# Side-chain substitutions in a minibinder against a DUF402 protein

A binder at this site had to cover exposed aliphatic and aromatic side chains while accommodating the charges around them: acidic residues along the strands and loops, and a lysine and an arginine on a helix. The target was a DUF402 domain-containing protein from Bacillota, possibly a single domain of it, and the binder was a helical protein of 66 residues. All structures and binding effects described here were computed, and none was measured.

Target sequence: MNEIKLYRKRFIPNETIFLKDDIILHRDEDVIITKWFVFRPKEDFDHGISCYYIKQGFKVSKFLNEKNELVYYYCDIIDTEYKKEQNSYIFSDLLADVIIYENGFVKVVDLAELADCLESGIISEKIVKDALRRLDSLLQIIYTNGFTKLSRLLEIEE

Starting binder sequence: QEPDLSKMTEEEKRREFERQLREAERHRGEREGDEALAAAVRVARALDKPERDAAFASLVDFLFDQ

This is the structural model for those sequences.
Amino acid sequence: MNEIKLYRKRFIPNETIFLKDDIILHRDEDVIITKWFVFRPKEDFDHGISCYYIKQGFKVSKFLNEKNELVYYYCDIIDTEYKKEQNSYIFSDLLADVIIYENGFVKVVDLAELADCLESGIISEKIVKDALRRLDSLLQIIYTNGFTKLSRLLEIEE
Amino acid sequence: QEPDLSKMTEEEKRREFERQLREAERHRGEREGDEALAAAVRVARALDKPERDAAFASLVDFLFDQ
């Protein structure tokens, strides 16, 4: 039996982590939805749900505390590689992130890291261009009140 | 008023998904459209493969269509 394996790759620090405990709620060529728990809760979050929009190049995550209350939504800009022989997905974190708070405040973080990594040679111009275009696409959706629709796939239905 | 998905065949669920997604399209940006989209997602989750994959592909197309 060759089960699907999910990995998170980061450039800073340089690491690839097997997401062995993530629960796959749905997977197809366009989207992967997972549920996960933090092993050591920090900053009030305990678990969450993530939707990977593979072709669009971003992941939207709903962070919840122990009381199952929203902490925030966290969006990562990613690149997804599927390795057919290992039936594995590698999600590369492209450094730029967007946080959406319950009150509606939107915060883009780590743009300076994107520039620094390019300058130091850790990432290529292609990665930077992909990250910027995908971030722009995500922000246009958020600014035009489209984020609620993107978060629909994260909702636990009764 | 939502149908009881546990009592529906796969074909009935597929038709319900398509109906709800058409309602979401017709009422984009309106409360009725948002409610229809939520219902479509619930139906999509209740489908078996391969119909579930097709439903999620349609949802993704809807989410990123202008």

In the starting model, the binder's second helix lay against target Lys149, Arg152 and Leu153, while its third helix presented Phe56, Val60, Leu63 and Phe64 to a largely nonpolar surface. Each variant was built from and compared with the working design, meaning the best design up to that point. Substitutions always refer to the binder.

## Phe56Asn + Phe64Leu

Predicted binding after Phe56Asn + Phe64Leu was far worse than that of the starting design. Binder Phe56 had rested against target His26, Val31, Ile33 and Leu153, and binder Phe64 among target Tyr53, Gln56, Phe58, Ile141 and Leu150. The variant could not be placed reliably on the target. Exchanging these rings for a polar amide and a smaller aliphatic group probably left both patches poorly covered.

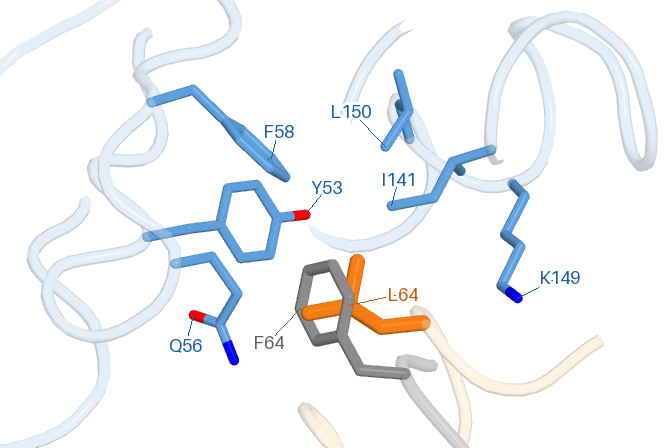
Phe64Leu beside target Tyr53, Phe58, Ile141 and Leu150, with the old side chain gray, the new one orange and target residues blue. Each close-up shows one of several predicted models, with close polar atoms joined by dashes; a bond that most other predictions lack is treated as absent in the text.

## Asp34Gln + Leu37Ser + Phe56Ala

Asp34Gln + Leu37Ser + Phe56Ala gave a much worse predicted binder. On the second helix, Asp34 had only grazed target Lys149 and Arg152, whereas Leu37 had lain against both. No dependable bound arrangement emerged. Serine and alanine removed nonpolar bulk from both interface helices, a plausible cause.

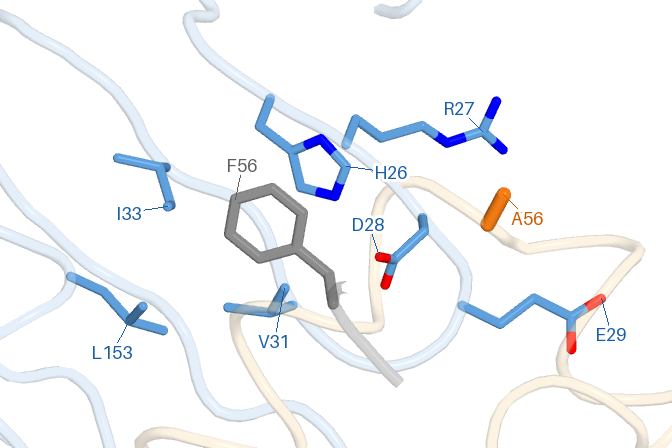
Phe56Ala, laid onto the earlier design's pose, near target His26, Val31, Ile33 and Leu153.

## Phe56Met + Leu63Met + Phe64Leu

Introducing Phe56Met + Leu63Met + Phe64Leu led to looser predicted binding. Besides both phenylalanines, this replaced Leu63, which had contacted target Tyr53, Lys149 and Leu153. The binding geometry was again uncertain. All the replacements were hydrophobic, suggesting that shape and rigidity mattered as well as nonpolar character.

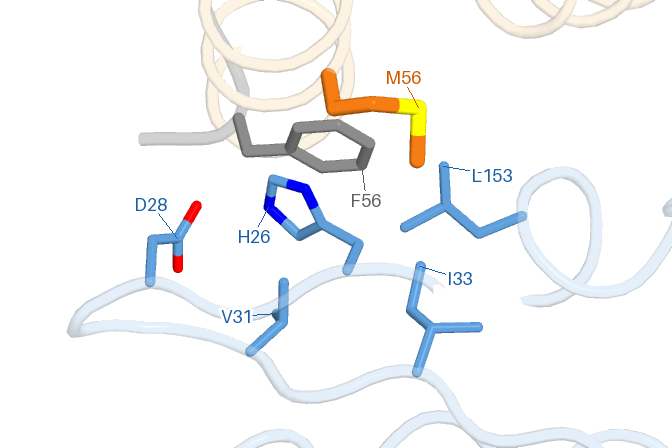
Phe56Met near target His26, Val31, Ile33 and Leu153.

## Lys49Arg + Phe56Tyr + Leu59Ala

Lys49Arg + Phe56Tyr + Leu59Ala was expected to weaken the complex greatly. Lys49, in the loop before the third helix, had hydrogen-bonded to the backbone of target Arg27, and Leu59 had brushed target Leu153. Tyrosine kept a ring at position 56, but its hydroxyl may have suited the nonpolar neighbors poorly. Without a trustworthy model of the complex, this remained conjecture.

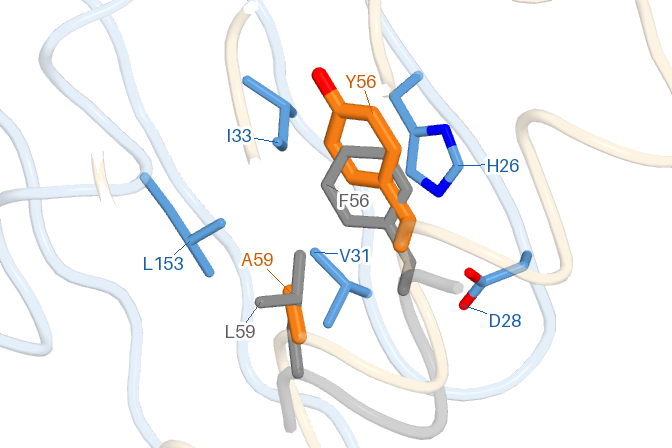
Phe56Tyr and Leu59Ala with target His26, Val31, Ile33 and Leu153.

## Leu37Tyr + Leu63Ile

Following Leu37Tyr + Leu63Ile, predicted affinity increased greatly. Tyr37 retained leucine's contacts with target Lys149 and Arg152 and added a hydrogen bond to the Lys149 backbone. Ile63 kept target Lys149 and Leu153 and exchanged Tyr53 for Leu150. Binder Phe62 also settled against Lys149, while binder Arg28 moved away from that like charge. A closer fit along the target helix was a likely explanation, although neither substitution was tested alone. Both were carried into the working design.

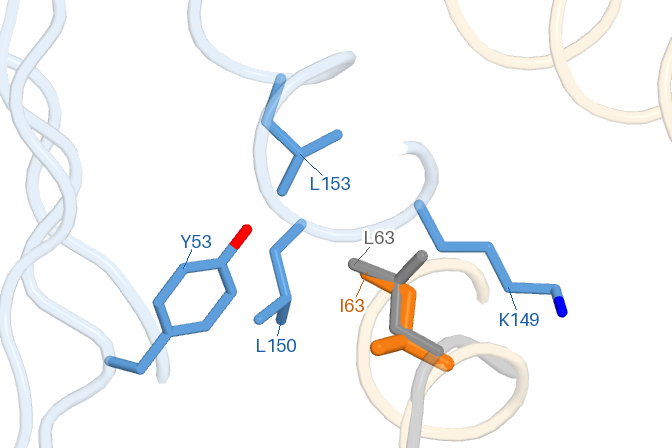
Leu63Ile among target Tyr53, Lys149, Leu150 and Leu153.

## Glu2Arg + Arg45Gly + Phe62Tyr

Modelled binding after Glu2Arg + Arg45Gly + Phe62Tyr was better than that of the working design. Arg2, near the N terminus, made glancing contact with target Glu158, where glutamate had made none. Gly45 gave up most of arginine's contact with target Ile156, and Tyr62 stayed against target Lys149.

Elsewhere, binder Phe56 reached Ile156, binder Arg42 met Glu158, and binder Asp34 formed a salt bridge with target Arg152, although the Tyr37 hydrogen bond disappeared. Removing the long side chain at position 45 may have let the target's acidic tail settle closer. All three substitutions were kept.

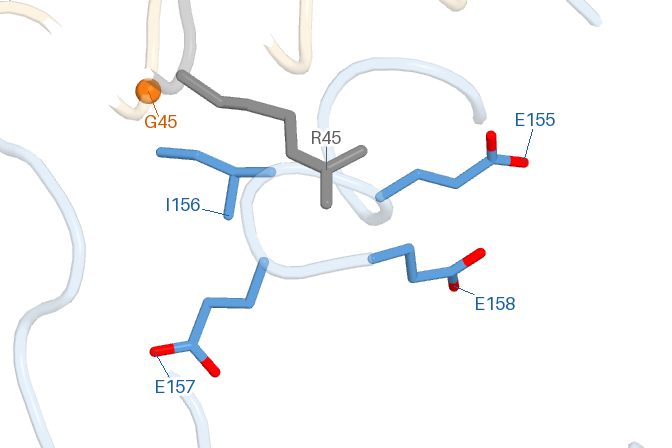
Arg45Gly beside target Glu155, Ile156 and Glu158.

## Ala38Glu + Leu59Thr + Tyr62Trp

Ala38Glu + Leu59Thr + Tyr62Trp yielded a worse binder in the prediction. Glu38 added a salt bridge to alanine's contact with target Arg152, but the bridge from binder Asp34 was lost, so one ion pair merely replaced another. Thr59 largely withdrew from target Leu153, while Trp62 remained against target Lys149. Reduced nonpolar coverage may have outweighed the return of the Tyr37 hydrogen bond.

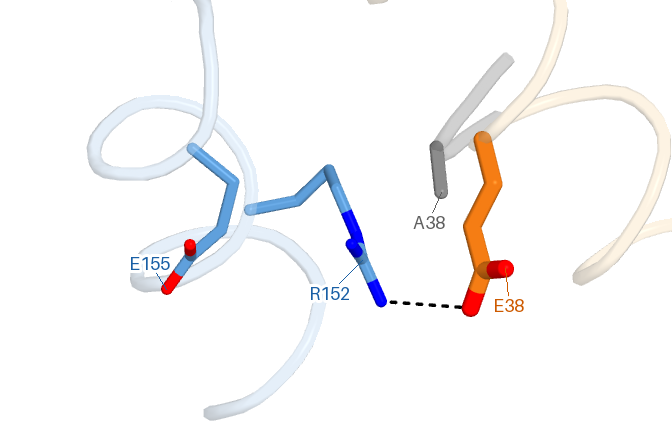
Ala38Glu near target Arg152 and Glu155.

## Arg2Tyr + Arg42Ile

With Arg2Tyr + Arg42Ile introduced, computed binding loosened. Tyr2 lost arginine's faint contact with target Glu158. Arg42 had lain against that residue, whereas Ile42 only skimmed it and Glu155. Both substitutions removed positive charge near the acidic tail, which probably reduced electrostatic attraction.

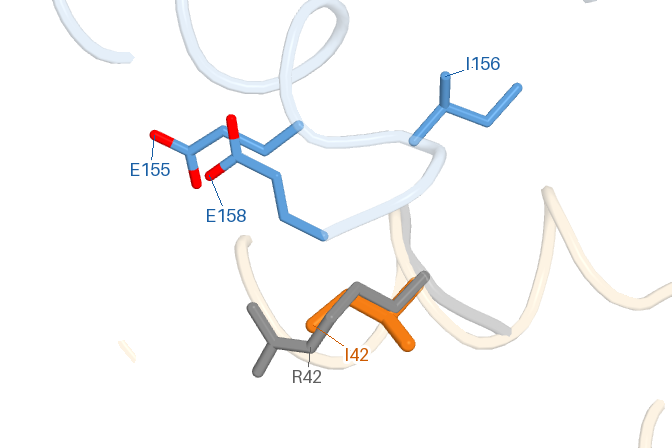
Arg42Ile beside target Glu155, Ile156 and Glu158.

## Val41Ile + Arg52Lys + Tyr62Leu

Val41Ile + Arg52Lys + Tyr62Leu was predicted to weaken the complex substantially. Ile41 added target Ile156 to valine's contacts with Arg152 and Leu153, but binder Ala38 lost Arg152. Lys52 still lay against target His26, without arginine's hydrogen bonds to that residue and the Leu25 backbone. Leu62 no longer held target Lys149. Lysine preserved the charge but apparently could not reproduce the guanidinium group's hydrogen-bonding geometry.

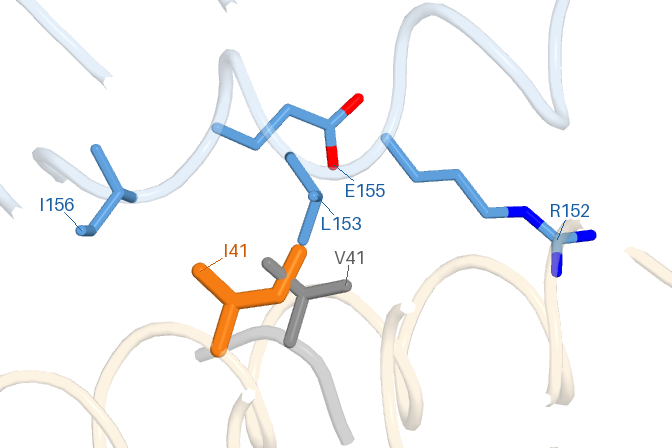
Val41Ile near target Arg152, Leu153 and Ile156.

## Arg2Lys + Asp53Glu + Phe64Arg

Predicted affinity fell sharply following Arg2Lys + Asp53Glu + Phe64Arg, and the binder's placement became uncertain. Position 2 had been peripheral, and Glu53 preserved a negative charge that had sat near target Asp28. The most drastic change put charged arginine where phenylalanine had met target Phe58, Ile141 and Leu150, making it the likeliest cause.

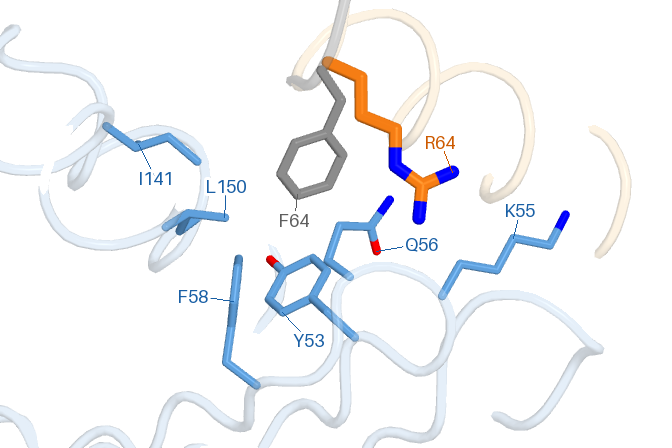
Phe64Arg, laid onto the earlier design's pose, near target Tyr53, Phe58, Ile141 and Leu150.

## Asp34Gly + Arg42Ala + Lys49Val

Binding after Asp34Gly + Arg42Ala + Lys49Val was predicted to be far worse than that of the working design. Gly34 lost the salt bridge to target Arg152, Ala42 scarcely reached target Glu158, and Val49 could not hydrogen-bond to the target Arg27 backbone as lysine had. These losses around the rim probably accumulated, and glycine may also have destabilized the second helix.

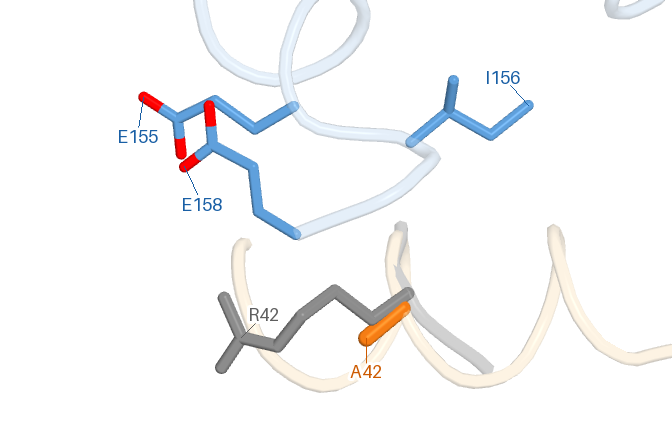
Arg42Ala beside target Glu155, Ile156 and Glu158.

## Ala38Leu + Val41Ile + Phe64Tyr

Ala38Leu + Val41Ile + Phe64Tyr produced a much poorer modelled binder. Position 38 shifted from target Arg152 to Glu155, and Ile41 again reached target Ile156. Tyr64 kept target Gln56 and Ile141 but lost Tyr53, Phe58 and Leu150. Binder Val60 and Ile63 also parted from target Val31 and Leu153, respectively. Added bulk and the hydroxyl may have unseated the third helix, despite a new hydrogen bond from binder Arg42 to the target Glu158 backbone.

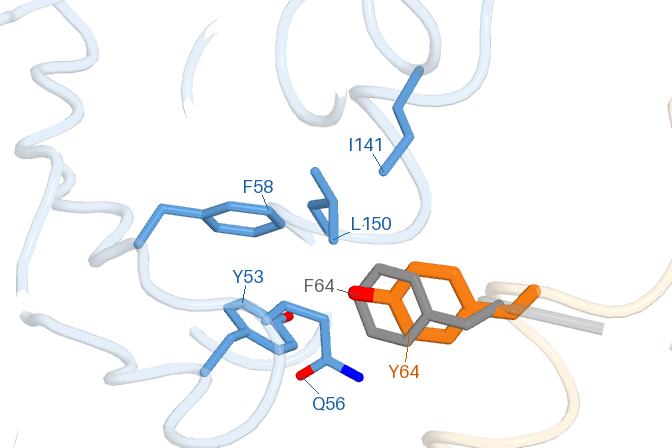
Phe64Tyr among target Tyr53, Gln56, Phe58, Ile141 and Leu150.

## Leu21Phe + Val43Ala + Asp65Glu

Introducing Leu21Phe + Val43Ala + Asp65Glu tightened predicted binding. These positions, in the first helix, second helix and terminal loop, had no persistent target contact before or after, so direct contacts did not explain the gain. Binder Glu35 took over the salt bridge to target Arg152 from Asp34, Tyr37 regained its hydrogen bond, Val41 moved from target Arg152 toward Ile156, and Ile63 left target Tyr53. Altered packing within the binder may have repositioned its helices. The variant became the working design.

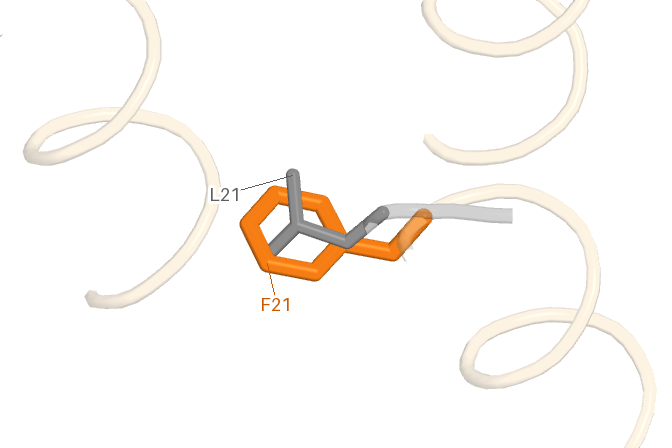
Leu21Phe, with no target residue close enough to be drawn.

## Asp53Asn + Phe64Tyr

Asp53Asn + Phe64Tyr was expected to weaken the complex markedly. Asn53 removed the like-charge pairing with target Asp28 but made only marginal contacts. Of phenylalanine's partners, Tyr64 retained only target Gln56, and the backbone hydrogen bonds from binder Tyr37 and Lys49 disappeared. As before, the hydroxyl seemed to keep the ring from seating in its nonpolar pocket.

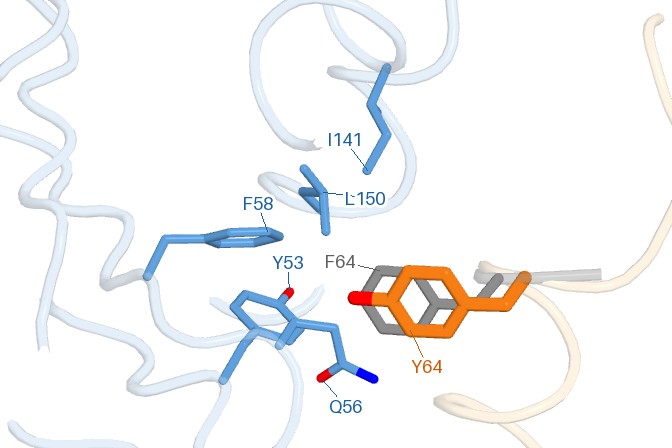
Phe64Tyr with target Tyr53, Gln56, Phe58, Ile141 and Leu150.

## Gly45Phe + Asp53Asn

Relative to the working design, computed affinity decreased steeply following Gly45Phe + Asp53Asn. Phe45 reached target Ile33 and Ile156, far more than glycine had, while Asn53 again only grazed target His26, Arg27 and Asp28. However, binder Tyr37 lost target Lys149, and the Glu35 salt bridge broke. The ring may have wedged the second helix away, although Asp53Asn, shared with the preceding variant, could also have been responsible.

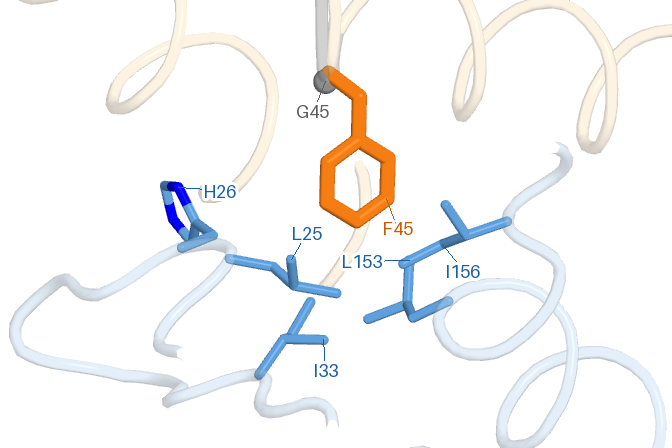
Gly45Phe near target Leu25, Ile33 and Ile156.

## Tyr37Leu + Gly45Arg + Arg52Gln

Predicted binding after Tyr37Leu + Gly45Arg + Arg52Gln was much worse than that of the working design. Leu37 still lay against target Lys149 and Arg152 but lacked tyrosine's hydrogen bond. Arg45 contacted target Ile156 and Leu25, hydrogen-bonding to the latter's backbone, and Gln52 preserved the hydrogen bond to target His26. The binder's Glu35 salt bridge was lost. The result was consistent with a preference for tyrosine at 37 and little bulk at 45, though lost charge at 52 may have contributed.

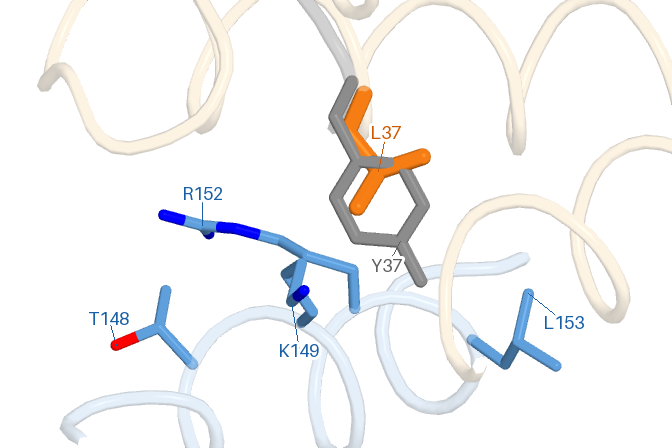
Tyr37Leu beside target Thr148, Lys149, Arg152 and Leu153.

## Lys49Glu + Phe64Met

Lys49Glu + Phe64Met gave a far weaker predicted binder. Glu49 lost the hydrogen bond to the target Arg27 backbone and brought negative charge toward an already acidic region. Met64 kept target Tyr53 and Gln56 but lost Phe58, Ile141 and Leu150, suggesting that a flexible chain could not fill the ring's place.

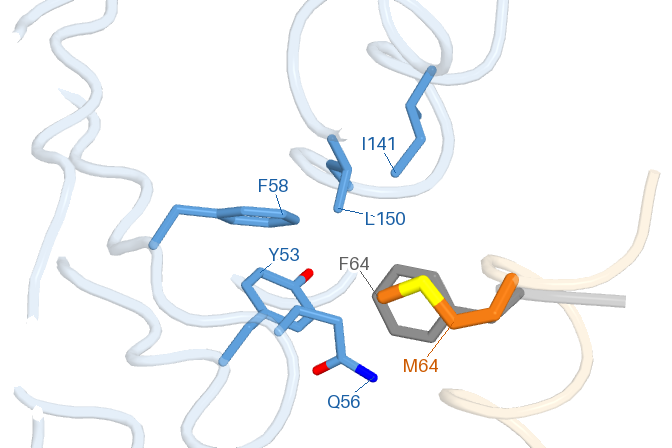
Phe64Met among target Tyr53, Gln56, Phe58, Ile141 and Leu150.

## The final design and the preferences of the target

The best design carried Glu2Arg + Leu21Phe + Leu37Tyr + Val43Ala + Arg45Gly + Phe62Tyr + Leu63Ile + Asp65Glu. Its interface was modelled with confidence, and its predicted binding was far better than that of the starting design.

Final binder sequence: QRPDLSKMTEEEKRREFERQFREAERHRGEREGDEAYAAAVRAAGALDKPERDAAFASLVDYIFEQ

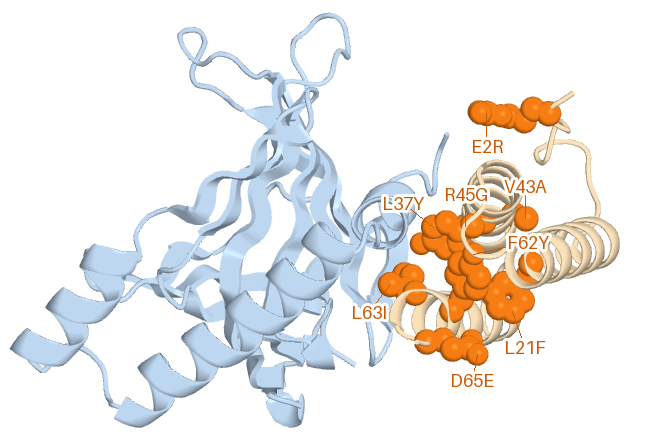
The final complex, with the target pale blue, the binder pale orange and side chains that differ from the start as orange spheres.

Because substitutions always came in groups, preferences at single positions remained inferences. The predictions favored a nonpolar core with binder Phe56 against target His26, Ile33, Leu153 and Ile156, and binder Phe64 among target Tyr53, Phe58, Ile141 and Leu150. Every variant replacing either ring fared worse, even with tyrosine. Aliphatic Val41, Leu59, Val60 and Ile63 completed this core.

At the rim, the predictions favored binder Tyr37 and an aromatic residue at 62, preferably tyrosine, against target Lys149, and a carboxylate within reach of target Arg152. They also favored binder Arg42 facing the acidic tail, with Lys49 and Arg52 hydrogen-bonding to the target Arg27 backbone and His26, respectively. They disfavored added bulk at binder positions 38, 41 and 45, removal of those basic side chains, and replacement of binder Asp53, despite its closeness to target Asp28.